Scientist: The target is the PC4 (transcriptional coactivator p15) C-terminal domain-containing protein from an Omnitrophica bacterium: MILDENPKITDGEKLPLDKSLKVLRYRTIKKNAGLGWWSAVVLLEDHEKKQVCFYRWRKKKGDWKRDKKLPFKSSKDWLVIKEAVESFLGGLDEQE

The starting design is a 64-residue minibinder: NEENMSPSERIAYRKYIARKIHLFLDFILFNVALDDSLSEKEKERIRKALEKIMEELKKFIESQ

Backbone model:
């Protein structure tokens, strides 16, 4: 996969994930500690099967809690979704 | 592969894909709302456009 642009990846940062999940790699997309939101893309292993997941956490009473998880287990399905999303986003540039 | 699917299986697969797209657009909207580099006017324009698409996806997902 060549989509991994190599920004600073912090191996020492602990993700708020279920202990049963093995994190292989992650990248923070956006983190706003003041507003209490954190989103990341995570390559993980769940029951010995690899998947890419988009996570969003929200900070409640000092703790990061999972707000959303979007798993992608098939690169074929991702390609269909990617094309659709890029098409919709391209339409934003055509508005008056 | 949709070629090997019955008509009902193709509809189910397309609804599954539409549901994934809907969820991903919602994820994008939330990240846009948190993006300090965008003005409130830009955030509103993006939100309205994506919510319109998401509503169309929802209608398809819920259709017979």

How does it sit?

Colleague: Its first helix does most of the touching. Binder Y13, I17, I21 and L25 follow a target helix from D77 to F88, F24 nestles between that helix and the sheet, and F27, F30 and L34 lie on the strands. Its second helix meets target F88 and L92. All structures and binding effects here are computed estimates, not measurements.

Scientist: With L50F, does the binder attach better?

Colleague: No, it is predicted to attach about as before. The larger ring rests on target L89, which leucine only grazes, but binder F24 loses target F72, perhaps offsetting the gain. The starting design remains the baseline.

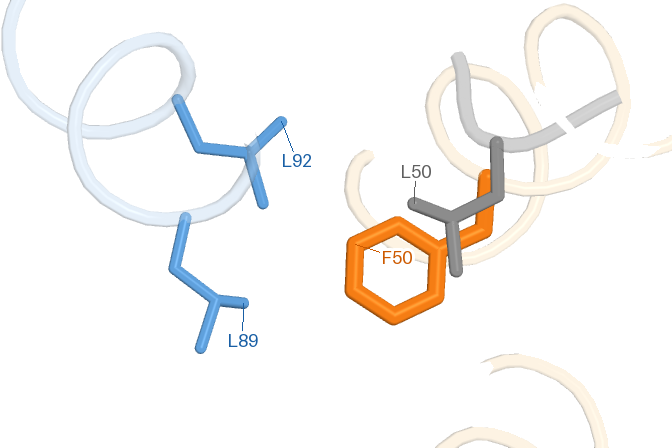
L50F near target L89 and L92, with the old side chain gray, the new one orange and target residues blue. In every panel, a dashed line is a polar contact in that particular model; the discussion ignores those that don't recur across predictions.

Scientist: Would I28M strengthen the grip?

Colleague: No, predicted binding stays roughly where it is. Isoleucine just brushes target V85, while the longer methionine reaches target L89. Binder F27 gains contacts, but Y13, F24 and L25 each give one up, so this looks like a trade. The baseline stands.

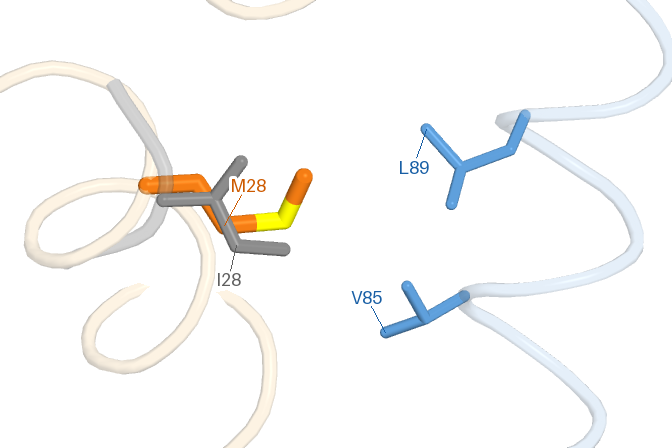
I28M with target V85 and L89.

Scientist: Should I prioritize I46V?

Colleague: There is no particular reason to, as computed binding is essentially unchanged. Valine is a carbon shorter yet still meets target L92, so that carbon seems dispensable. We keep isoleucine.

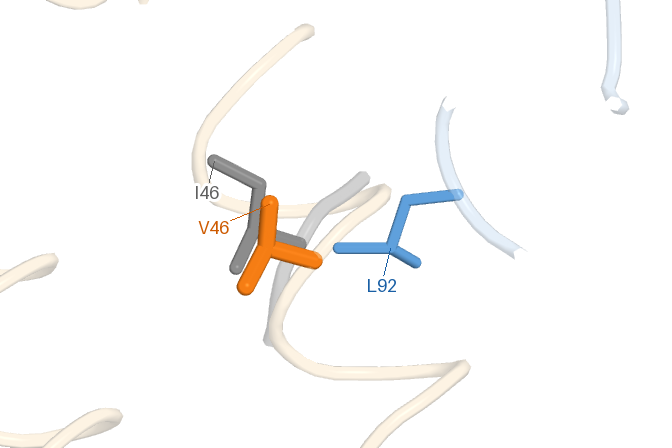
I46V beside target L92.

Scientist: If we introduce L23Q, should we expect improvement?

Colleague: Yes, improvement is expected, and this mutant becomes the baseline. Glutamine leans on target L70 as leucine does, and binder K20 picks up target F72. A polar tip may suit a spot near target K68, though the contacts offer no clear explanation.

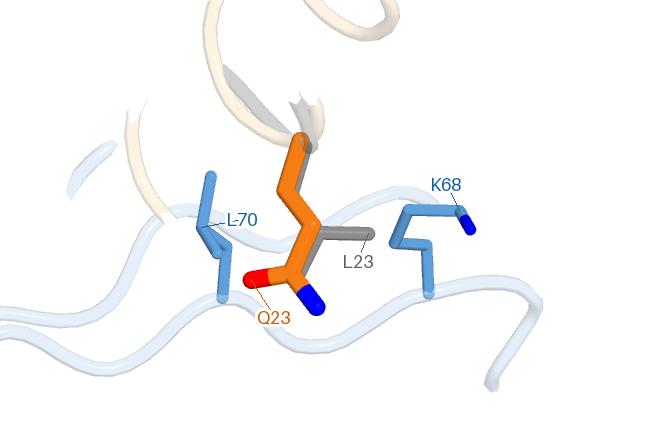
L23Q with target K68 and L70.

Scientist: Could F27Y weaken the interaction?

Colleague: Unlikely; it is predicted to strengthen it. The ring loses target S39 but stays against I29, F54 and Y55, and tyrosine adds a hydrogen bond to the Y55 backbone. That plausibly anchors it to the strand, and Y27 joins the baseline.

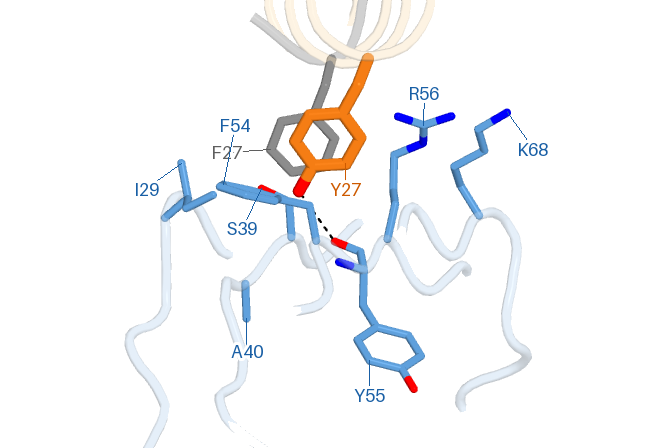
F27Y among target I29, S39, F54 and Y55.

Scientist: Is binding diminished in the I17N mutant?

Colleague: Yes, greatly diminished in the prediction, so I17 stays. Isoleucine lies against target D77 and I81, whereas the polar asparagine meets only V80. Binder Y13 and Y16 also lose their hydrogen bonds to D77, suggesting that hydrophobic packing here holds this end of the helix in place.

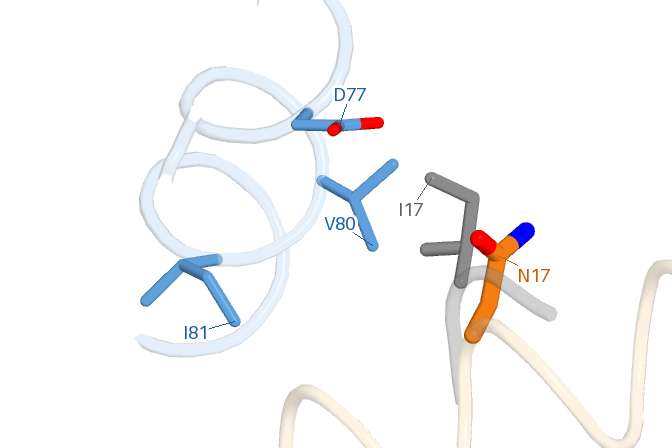
I17N with target D77, V80 and I81.

Scientist: Does the binder attach better after N31F?

Colleague: No, it is predicted to attach less well, and the baseline holds. Asparagine hardly reaches target S39 and R56, while phenylalanine settles on I29 and S39. Binder D26 gains a salt bridge to target K68, but binder D35 loses one to target K30, and Y27 loses its packing against target Y55. The ring may disturb its neighbours in this setting.

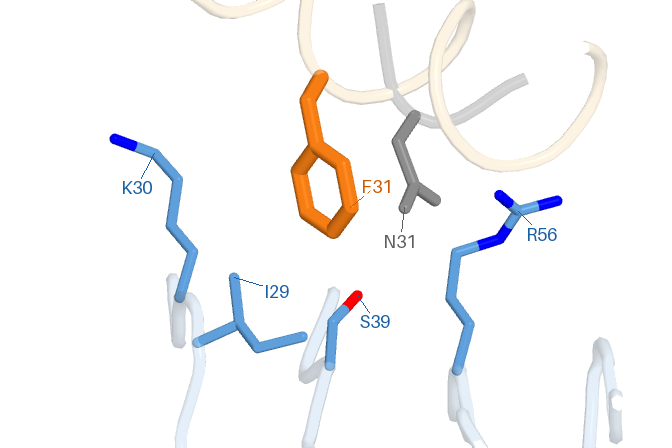
N31F with target I29, K30, S39 and R56.

Scientist: Would F24L tighten the hold?

Colleague: No, modelled binding stays about level. Leucine gives up target V85 but still meets F54, L70, F72 and W78, so this hydrophobic pocket apparently needs no aromatic ring. The baseline keeps F24.

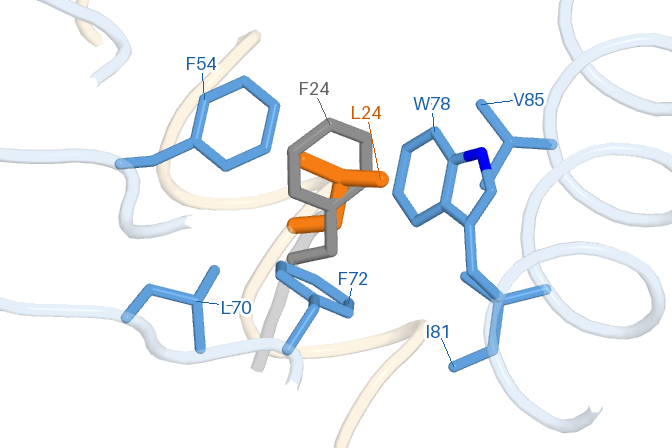
F24L amid target F54, L70, F72, W78 and V85.

Scientist: Should I prioritize L50F now that Q23 and Y27 are present?

Colleague: Not especially; predicted binding is again little changed. The ring makes fuller contact with target L89 than leucine does, with nothing lost elsewhere, yet that seems too little to matter. It is not adopted here.

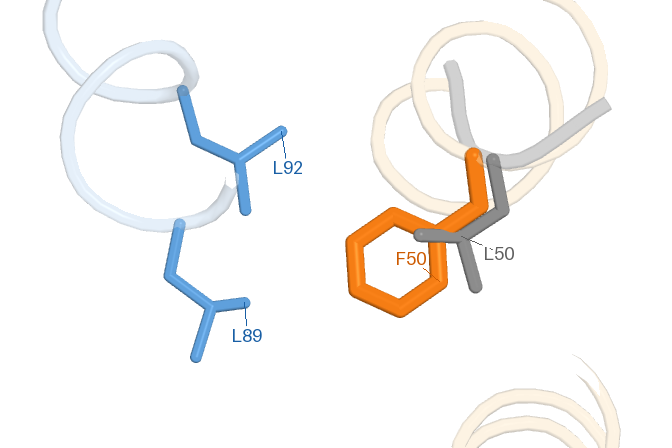
L50F next to target L89 and L92.

Scientist: If we introduce Y16H, should the binder improve?

Colleague: No, expect a decline. Tyrosine hydrogen-bonds to target D77, and the shorter histidine scarcely gets there. Reach probably matters, so Y16 is retained.

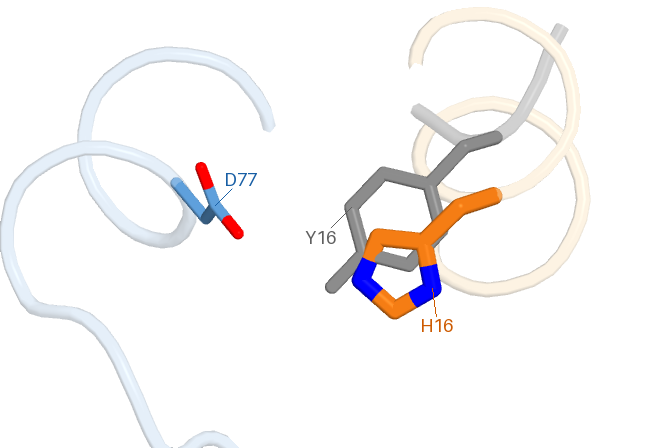
Y16H beside target D77.

Scientist: Could Y27L weaken the interaction?

Colleague: Yes, the prediction is weaker, and Y27 stays. Leucine keeps target F54 but exchanges I29 and Y55 for K68 and L70. With no hydroxyl, it also forfeits the bond to the Y55 backbone, which supports the idea that tyrosine anchors this site.

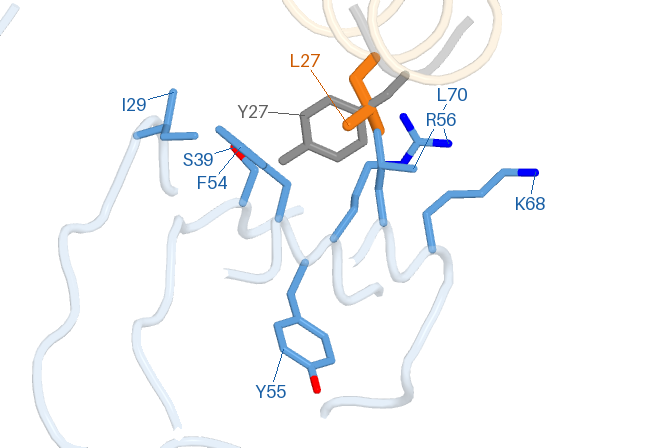
Y27L with target I29, F54, Y55, K68 and L70.

Scientist: Is binding diminished with F24W?

Colleague: Yes, sharply, according to the prediction, so this replacement is dropped. Tryptophan touches the same target residues as phenylalanine, while binder L25 loses target V85. The contacts hardly explain so large a fall, but since leucine is tolerated, I suspect the double ring crowds the pocket.

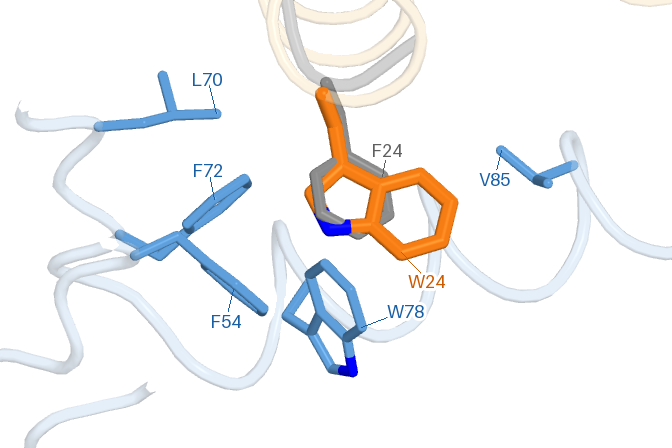
F24W amid target F54, L70, F72, W78 and V85.

Scientist: Does the binder attach better with L34V?

Colleague: Yes, it is predicted to attach better, giving a new baseline. Both side chains rest on target W37, but with valine, binder D35 packs against target K30 and binder S37 hydrogen-bonds to it. The shorter side chain may let the following loop draw closer.

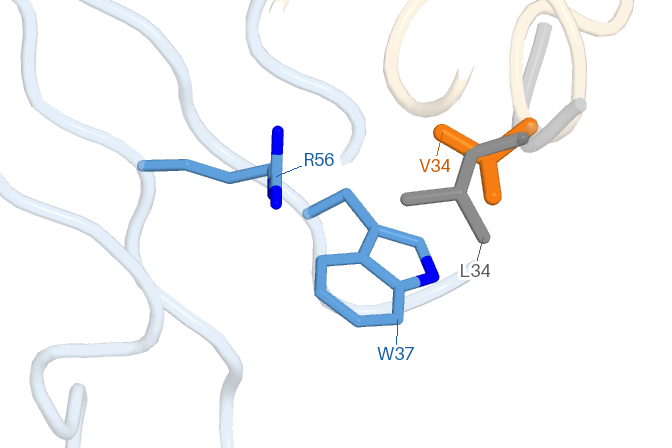
L34V with target W37 and R56.

Scientist: Would Y13W/K20A/F24V/Y27W strengthen the grip?

Colleague: No, the predicted grip is much weaker, and the baseline is unchanged. Binder W13 still hydrogen-bonds to target D77, but A20 loses target F72 and the bond to the P71 backbone. Binder V24 retains only V85 from the pocket, and W27 spreads across the sheet without bonding to target Y55. An underfilled pocket and lost hydrogen bonds are plausible causes, though no single replacement can be blamed.

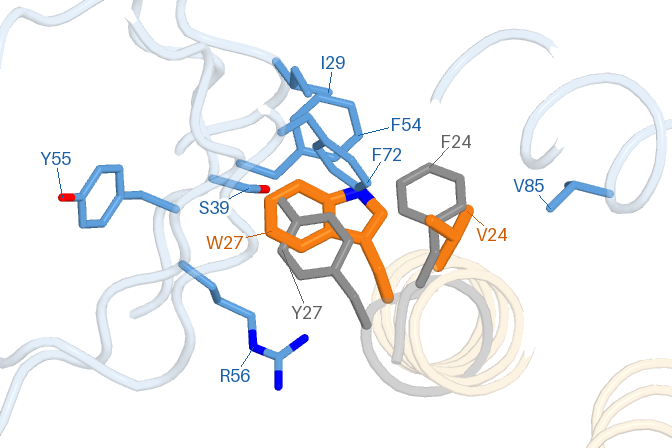
Y27W and F24V with target I29, F54, Y55, F72 and V85.

Scientist: Should I prioritize A49K?

Colleague: No particular reason; expected binding is about the same. Alanine skims target L92, while lysine lies along it and hydrogen-bonds to the G91 backbone. Such bonds from a flexible side chain may add little over water, and A49 remains.

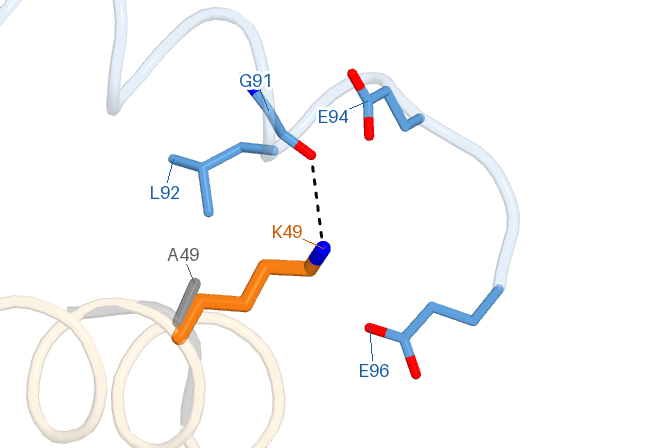
A49K near target G91 and L92.

Scientist: If we introduce F24L/N31F/L50F/I53K, should we expect improvement?

Colleague: Yes, improvement is expected, and the whole set is carried forward. Binder L24 keeps target L70, W78 and V85 but releases F54 and F72. Binder F31 trades asparagine's hydrogen bond to target R56 for packing on I29, W37 and S39. Binder F50 goes from grazing target L89 to covering F88, L89 and L92, and K53 meets F88 as isoleucine does. The binder's D35 salt bridge to target K30 disappears, while one forms from D26 to target K68.

Alone on earlier baselines, F24L and L50F look neutral and N31F unfavorable, and I53K is never tested separately. The replacements may help one another, or V34 may make room for F31, but none can take the credit.

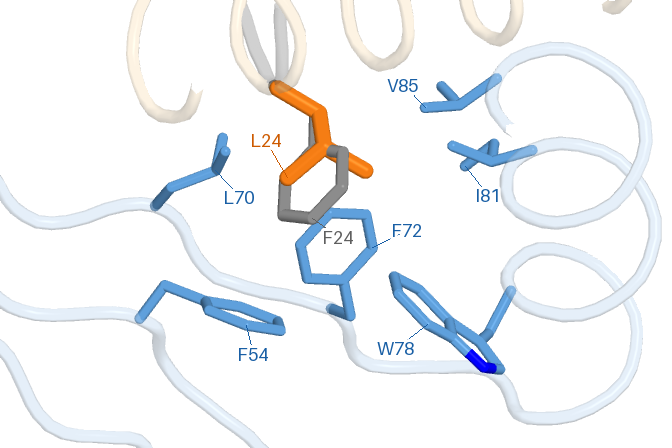
F24L with target F54, L70, F72, W78 and V85.

Scientist: Which design is best overall?

Colleague: That last mutant, L23Q/F24L/F27Y/N31F/L34V/L50F/I53K relative to the start. It is predicted to bind far better than the starting design, with a confidently modelled interface.

Its sequence is: NEENMSPSERIAYRKYIARKIHQLLDYILFFVAVDDSLSEKEKERIRKAFEKKMEELKKFIESQ

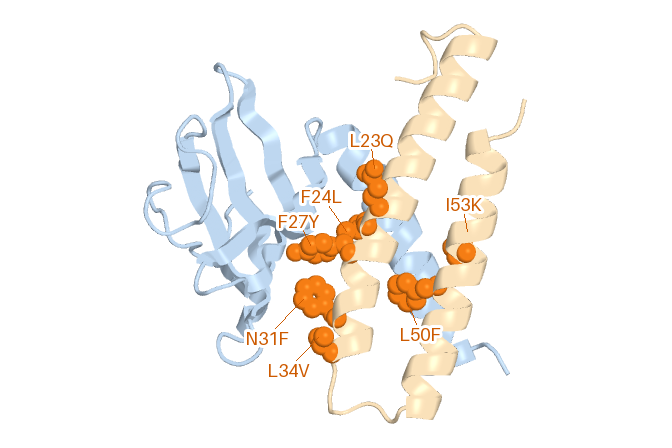
The final complex, with the target pale blue, the binder pale orange and side chains that differ from the start as orange spheres.

Scientist: So what does this target want from a binder?

Colleague: The predictions favor a helix laying hydrophobic side chains along the target's helix and sheet, secured by a few hydrogen bonds. On the binder, that means isoleucine at 17 against target I81, tyrosines at 13 and 16 within reach of target D77, and leucine or phenylalanine at 24 in the pocket by target L70 and W78. Tyrosine at 27 does best, bonding to the target's Y55 backbone. Glutamine at 23 and valine at 34 are each preferred to leucine.

The predictions argue against asparagine at 17, histidine at 16, tryptophan at 24 and leucine at 27. Single replacements around target L89 and L92 change little, and phenylalanines at binder positions 31 and 50 are favored only as part of the final combination.